Side-chain replacements in a minibinder against a Spiroplasma NusB/RsmB/TIM44 domain-containing protein

Target sequence: MTQREIRIDIINLLYRHFVLNNSISQTKQESFDFSQSVRTEEEINKVIQILDHLEQIIADINQNLKPGWVFERLSNYHKAVLVYSVYEIKELHTSRAIVINEALEIVKKYGEDEDYSYLNKVLDQV

Starting binder: MKLRTREEVRAYIAELKERAARIERDSEEILEKEPHIQAARDYYRARLRDLAEIAELVREARERLQ

Structure prediction before any mutation:
């Protein structure tokens, strides 16, 4: 799998988590509902790391939103993209330039026709 | 290679059916909540493939009970 494919797969799992308003425990359990041939051990470990730190990742995002904005009111797809992107910057140490470029391309392709320009600012500041 | 009792096979079938029900319910809910999001439509389509795989596993397991 390419890095973009891994990003998209994990972002889709996080998107599901937010749309369904699932508990972290439920999302962990349900991440294995599909064929194991779809996910490697490396990918599963990333999912677990993200979910284990989810509260802190959300807090980091909240600190970098505009006044009056809160993570909980963002579109669910933007939530998923931001969570994975912050994880990649802070835990995987992927360069901000790469992470921001990937996040914007993914959101443009798979997200709704919503204003996503703010994602750049948030990811540049975290 | 594997020996399974009829009770174990029935439990396996029940587990597969429960998994299929969760997948169907969750995929329908996502699509109902966000029908305009490409990611929601892609998720639903992928889950149809998973449901078909589970249905085949159920059919195969039922043949073991014959």
């Amino acid at each position: 799998m390419t890095q973009r494919e891994i990003r998209i797969d994990i972002i889709n799992l996080l998107y599901r988590h937010f749309v369904l308003n699932n508990s972290i425990s439920q999302t962990k359990q349900e991440s294995f509902d599909f064929s194991q041939s779809v996910r490697t051990e490396e990918e599963i470990n990333k999912v677990i790391q993200i979910l284990d730190h989810l509260e802190q990742i959300i807090a980091d995002i909240n600190q970098n939103l505009k006044p009056g904005w809160v993570f909980e009111r963002l579109s669910n797809y933007h939530k998923a993209v931001l969570v994975y992107s912050v994880y990649e910057i802070k835990e995987l140490h992927t360069s901000r330039a790469i992470v921001i470029n990937e996040a914007l391309e993914i959101v443009k392709k798979y997200g709704e026709d919503e204003d996503y320009s703010y994602l750049n600012k948030v990811l540049d500041q975290v | 290679m594997k020996l399974r009792t009829r009770e174990e096979v029935r439990a396996y079938i029940a587990e597969l059916k429960e998994r299929a029900a969760r997948i169907e319910r969750d995929s329908e809910e996502i699509l109902e909540k966000e029908p305009h999001i490409q990611a929601a439509r892609d998720y639903y389509r992928a889950r149809l493939r998973d449901l078909a795989e589970i249905a085949e596993l159920v059919r195969e397991a039922r043949e073991r009970l014959q």

All structures and binding effects described here are predicted by computation, and none has been measured.

The first variant is p.Arg47Tyr, in the binder's second helix, where the arginine has no steady target contact. With this replacement, the complex is predicted to form less readily. The tyrosine hydrogen-bonds to target Arg16 and lies against it, so a new contact is no guarantee of a gain. It may disturb the neighboring salt bridge between target Arg16 and binder Asp26.

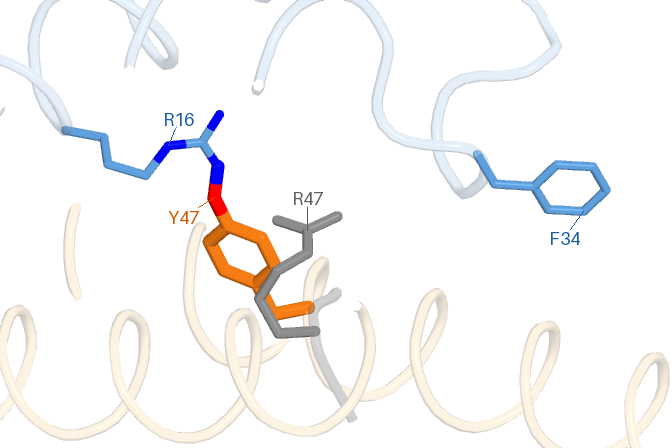
p.Arg47Tyr beside target Arg16 and Phe34, with the old side chain gray, the new one orange and target residues blue. Here and below, any dashes link polar atoms that lie close in one sampled model; a bond that most other predictions lack is treated as absent in the text.

Next, p.Ile37Met alters the loop between the binder's helices, where isoleucine rests against target Glu112. Carrying it, the modelled complex appears more stable than the running best. Methionine reaches target Tyr15, Tyr77 and Gly111 as well, although binder Ala39 loses a backbone hydrogen bond to target Tyr110 and binder Ala40 loses contact with target Tyr15. An unbranched, flexible side chain probably fits more easily among these aromatic rings. Met37 is carried forward.

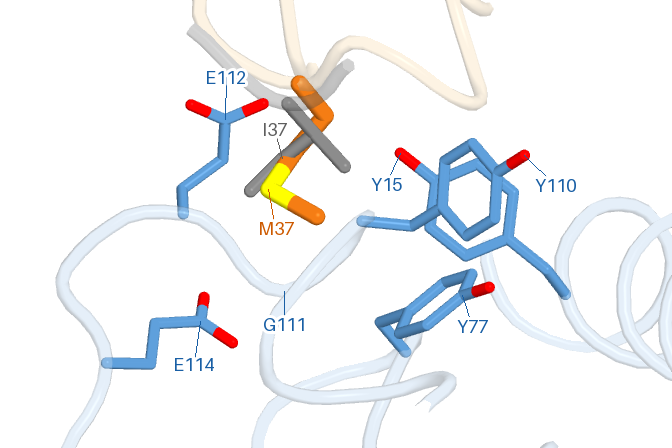
p.Ile37Met with target Tyr15, Tyr77, Gly111 and Glu112.

The replacement p.Asp50Glu lengthens a second-helix residue that only grazes target Phe34, Ser35 and Gln36. The binder is expected to bind about as avidly as before. Glutamate finds no steady partner, and binder Glu34 slips off target Asn76. Keeping the same charge at the fringe of the interface seems to matter little, and Asp50 stays.

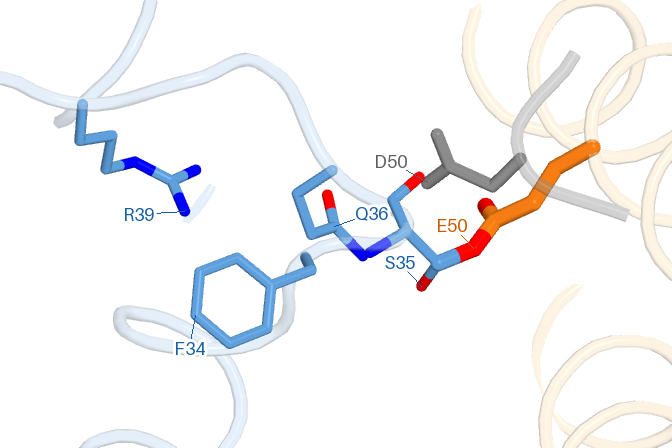
p.Asp50Glu near target Phe34, Ser35 and Gln36.

Its neighbor, changed in p.Arg49Asn, only brushes target Gln36. Predicted binding is essentially unaffected. The shorter, neutral asparagine makes no lasting contact, suggesting that the arginine's reach and charge contribute little. The running best is unchanged.

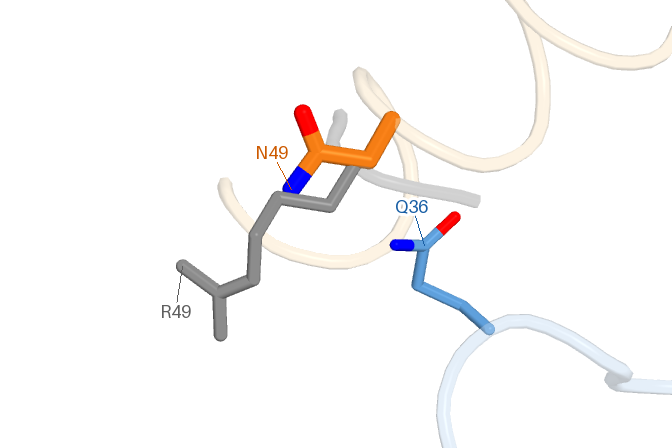
p.Arg49Asn near target Gln36.

The variant p.Glu24Phe/p.Tyr43Trp changes a first-helix glutamate with no steady target contact and a second-helix tyrosine that lies against target Arg16. With both replacements, the complex is predicted to form less readily. Phe24 stays clear of the target, while Trp43 keeps the Arg16 contact and adds target Phe34. The larger ring may be crowded, or an exposed phenylalanine may be costly, but the two effects cannot be separated. Neither is kept.

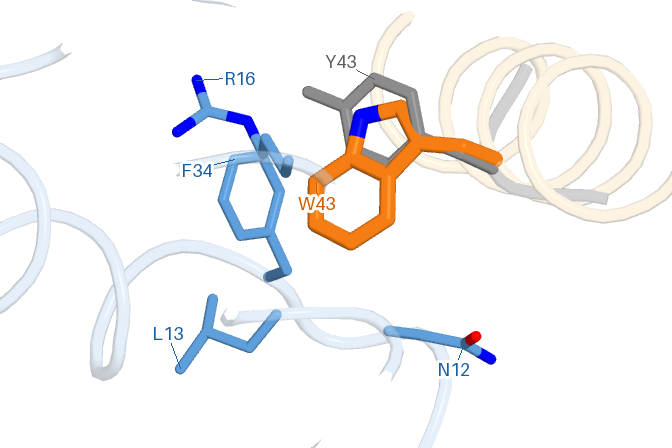
p.Tyr43Trp with target Asn12, Leu13, Arg16 and Phe34.

In p.Ala39Phe, the residue replaced sits early in the second helix, nestled against target Tyr15 and Tyr77. The modelled complex appears about as stable as the running best. Phenylalanine keeps Tyr77 and trades Tyr15 for target Asn12 and Tyr110, while binder Glu34 loses its packing with target Asn76. The site evidently has room for a ring, but gains and losses may cancel. Ala39 stays.

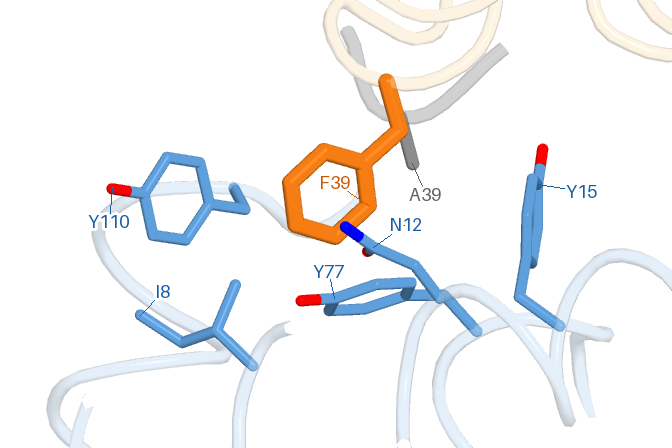
p.Ala39Phe among target Asn12, Tyr15, Tyr77 and Tyr110.

Farther along that helix, p.Glu53Thr replaces a glutamate with no steady target partner. The binder is expected to bind far less avidly. Its pose shifts, with Thr53 touching and hydrogen-bonding to target Tyr15 and binder Glu34 no longer resting on target Asn76. Threonine branches close to the backbone and favors helices less than glutamate does, which may contribute, but the contacts alone do not explain so large a loss.

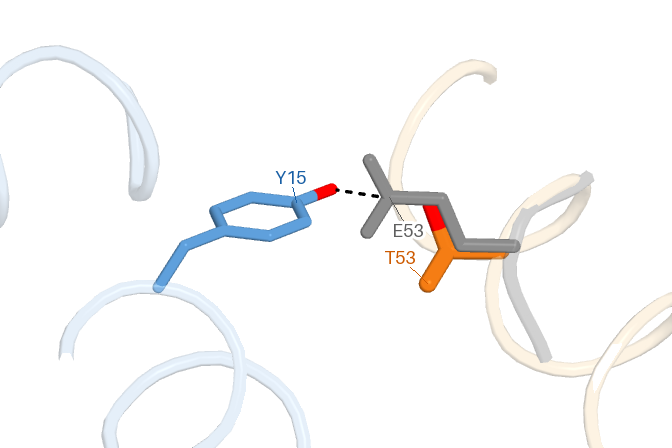
p.Glu53Thr and target Tyr15, with the earlier binder laid onto the variant's pose.

The pair p.Glu34Asp/p.His36Asn falls in the binder's loop. Glu34 hydrogen-bonds to target Tyr15 and Asn76 and lies against both and Val19, whereas His36 merely skims target Glu112 and Glu114. Predicted binding suffers severely, and no reliable placement of the binder emerges. Aspartate is one carbon shorter than glutamate and may fall short of those hydrogen bonds, though the histidine replacement could share the blame.

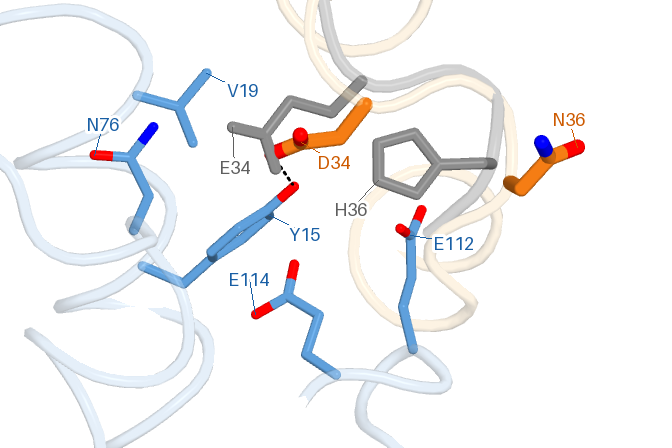
p.Glu34Asp/p.His36Asn with target Tyr15, Val19, Asn76, Glu112 and Glu114.

Back in the second helix, p.Asp42Ser replaces an aspartate in glancing contact with target Tyr110. With this change, the complex is predicted to form more readily. Serine settles against Tyr110, as does binder Gln38, which also hydrogen-bonds to the backbone of target Lys109. Binder Ala39 regains its backbone bond to Tyr110, while binder Lys33 loses its bond to the backbone of target Val19. A small, neutral side chain is probably easier to bury beside the ring than a charged one. Ser42 joins the running best.

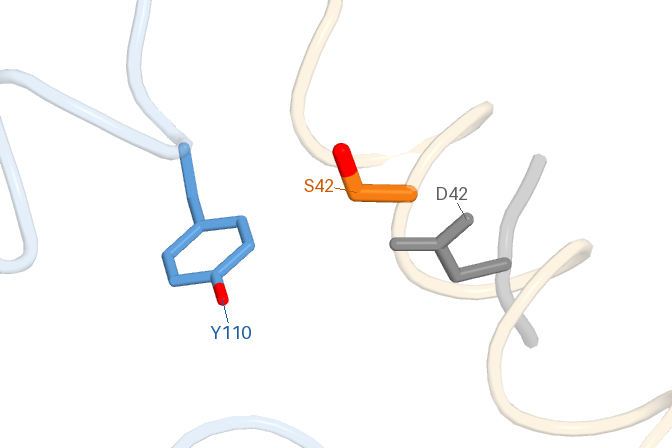
p.Asp42Ser beside target Tyr110.

Nearby, p.Ala40Asp alters a binder alanine that lightly touches target Tyr15. The modelled complex appears far less stable than the running best. The binder adopts a different pose, in which Asp40 has no steady target contact. The original arrangement may leave neither room nor water for a carboxylate, so even a lightly contacting residue can be constrained.

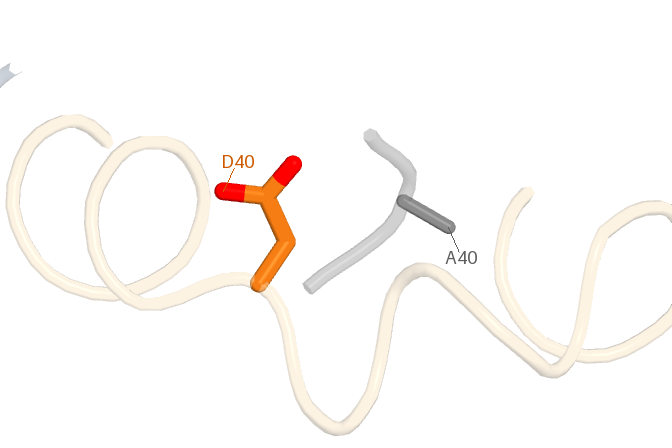
p.Ala40Asp, with the earlier binder laid onto the variant's pose and no target residue close enough to draw.

The variant p.Glu34Asp/p.Arg47Pro again shortens the loop glutamate that engages target Tyr15, Val19 and Asn76, and replaces a second-helix arginine that now leans on target Phe34. The binder is expected to bind far less avidly, and its position on the target becomes uncertain. Both variants containing Asp34 behave this way, which casts suspicion on it without isolating it. Proline lacks the backbone hydrogen a helix needs and could be enough on its own.

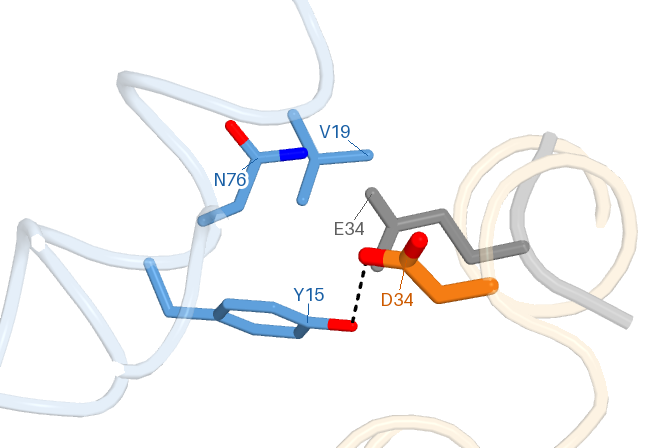
p.Glu34Asp with target Tyr15, Val19 and Asn76.

In p.Met37Pro/p.Ser42Asp, the loop methionine currently touches target Glu112, and the second-helix serine touches target Tyr110. Predicted binding suffers greatly, with no dependable pose. Earlier designs docked with Asp42, so the likelier culprit is proline, which restricts the loop's backbone, although it is not tested alone. Met37 and Ser42 remain.

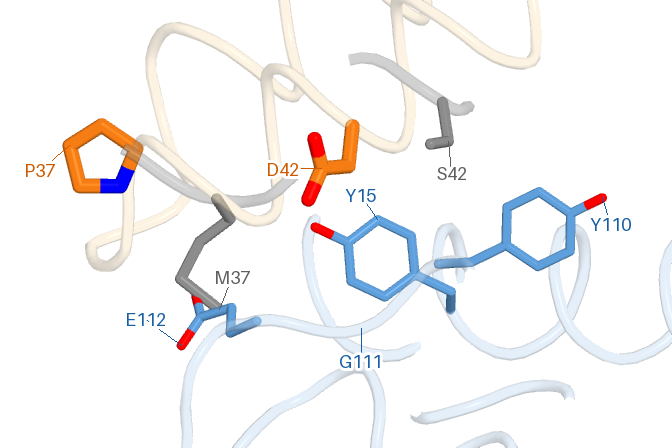
p.Met37Pro/p.Ser42Asp with target Tyr15, Tyr110, Gly111 and Glu112.

The pair p.Glu18Ala/p.Glu24Ser removes two first-helix glutamates, neither in steady contact with the target. With these replacements, the complex is predicted to form more readily. The new residues make no steady contact either. Elsewhere, binder Ile30 and Glu34 lose packing with target Tyr15 and Asn76, respectively, and binder Gln38 loses its bond to target Lys109. Contacts therefore do not explain the gain. Less negative charge may help near the target's acidic Glu30 and Asp33, but neither replacement can be credited alone. Both are carried forward.

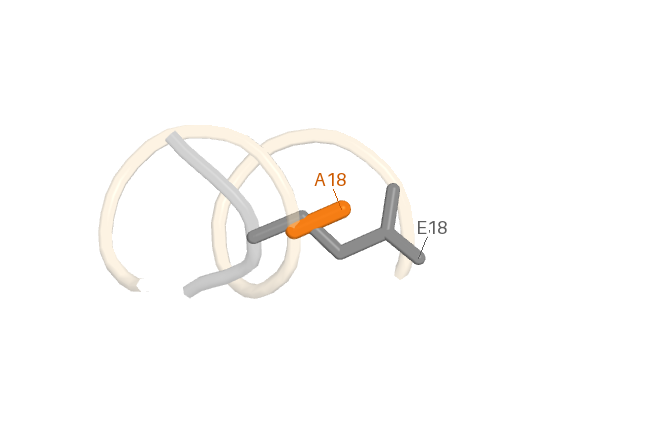
p.Glu18Ala, with no target residue close enough to draw.

The variant p.Ile23His/p.Asp26Trp changes the first helix's contact face. Ile23 rests against target Asp33 and Phe34, while Asp26 forms a salt bridge with target Arg16, touches Leu20 and lies near the like-charged Glu30. The modelled complex appears far less stable than the running best. His23 only grazes Phe34, and Trp26 contacts target Arg16, Glu30 and Phe34 without a salt bridge. Binder Ile30 and Met37 gain contacts, but binder Arg19, Glu29 and Ser42 lose theirs. The added bulk probably cannot make up for the lost charge pair and isoleucine packing.

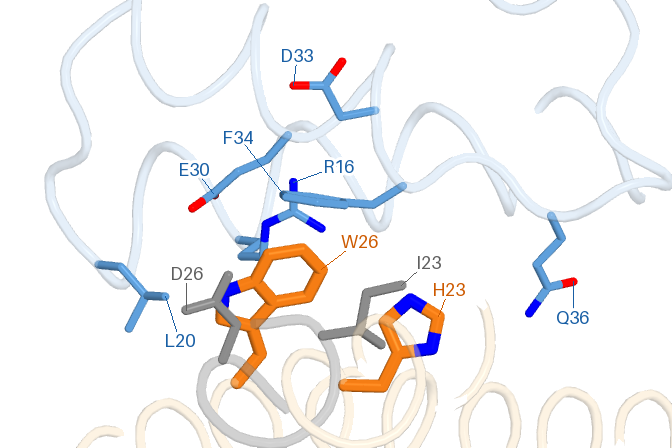
p.Ile23His/p.Asp26Trp with target Arg16, Leu20, Glu30, Asp33 and Phe34.

In p.Ile23Trp/p.His36Tyr, that same isoleucine against target Asp33 and Phe34 is replaced along with the loop histidine that brushes target Glu112. The binder is expected to bind far less avidly. Trp23 keeps only Phe34, and Tyr36 remains marginal. Binder Asp26, Lys33 and Glu34 gain contacts with target Arg16, Val19 and Asn76, respectively, to no avail. Both rings tried at position 23 lose the Asp33 contact, hinting that isoleucine fits better, though each comes with another replacement.

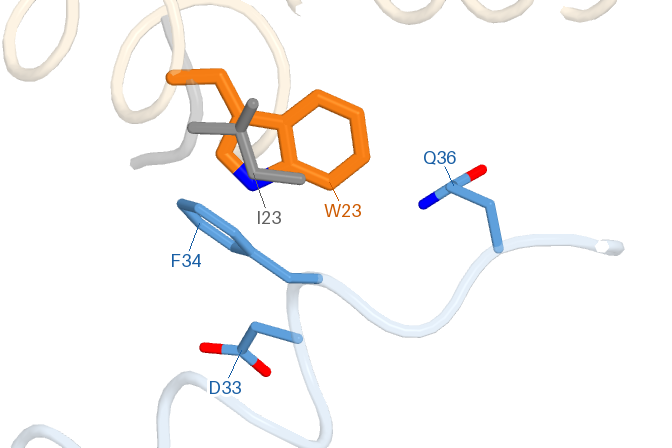
p.Ile23Trp with target Asp33, Phe34 and Gln36.

The variant p.Arg19His/p.Ala39Lys replaces a first-helix arginine lying against target Asp33 and the second-helix alanine beside target Tyr15 and Tyr77. Predicted binding suffers heavily, and the binder cannot be placed with confidence. Histidine gives up length and most of the positive charge near an acidic residue, while lysine brings charge into an aromatic site. Since phenylalanine is tolerated at position 39, size alone is an unlikely explanation, but either replacement could be responsible.

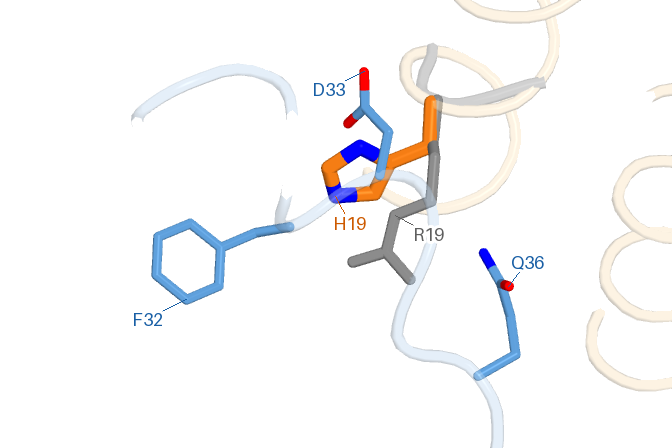
p.Arg19His near target Phe32, Asp33 and Gln36, with the variant laid onto the earlier design's pose.

The overall best design carries p.Glu18Ala/p.Glu24Ser/p.Ile37Met/p.Asp42Ser. It is predicted to bind far better than the starting binder, with a confidently modelled interface.

Final binder: MKLRTREEVRAYIAELKARAARISRDSEEILEKEPHMQAARSYYRARLRDLAEIAELVREARERLQ

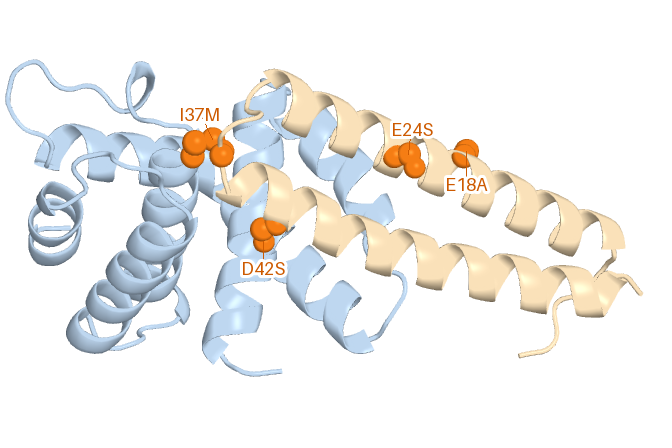
The whole final complex, with the target pale blue, the binder pale orange and side chains that differ from the start as orange spheres.

Against this target, the predictions favor keeping charge pairs and compact nonpolar groups along the binder's first helix. Arg22 pairs with target Asp33 and Asp26 with target Arg16, while Ile23 meets target Phe34 and Ile30 covers target Arg16, Val19 and Leu20. In the loop, they favor a full-length glutamate at position 34 to reach target Tyr15 and Asn76, and a flexible methionine at 37. Around the target's Tyr15, Tyr77 and Tyr110, they favor uncharged binder residues: alanine or phenylalanine at 39, alanine at 40 and serine at 42. Binder Tyr43 and Arg47 are worth retaining beside target Arg16 and Phe34, whereas positions 49 and 50 tolerate the changes tried.

The predictions disfavor aspartate at binder position 40, tyrosine at 47 and threonine at 53. On evidence from paired replacements only, they also caution against proline in the loop or second helix, a shorter acid at 34, lysine at 39 and rings at 23, 26 or a larger one at 43, while favoring small neutral residues at 18 and 24.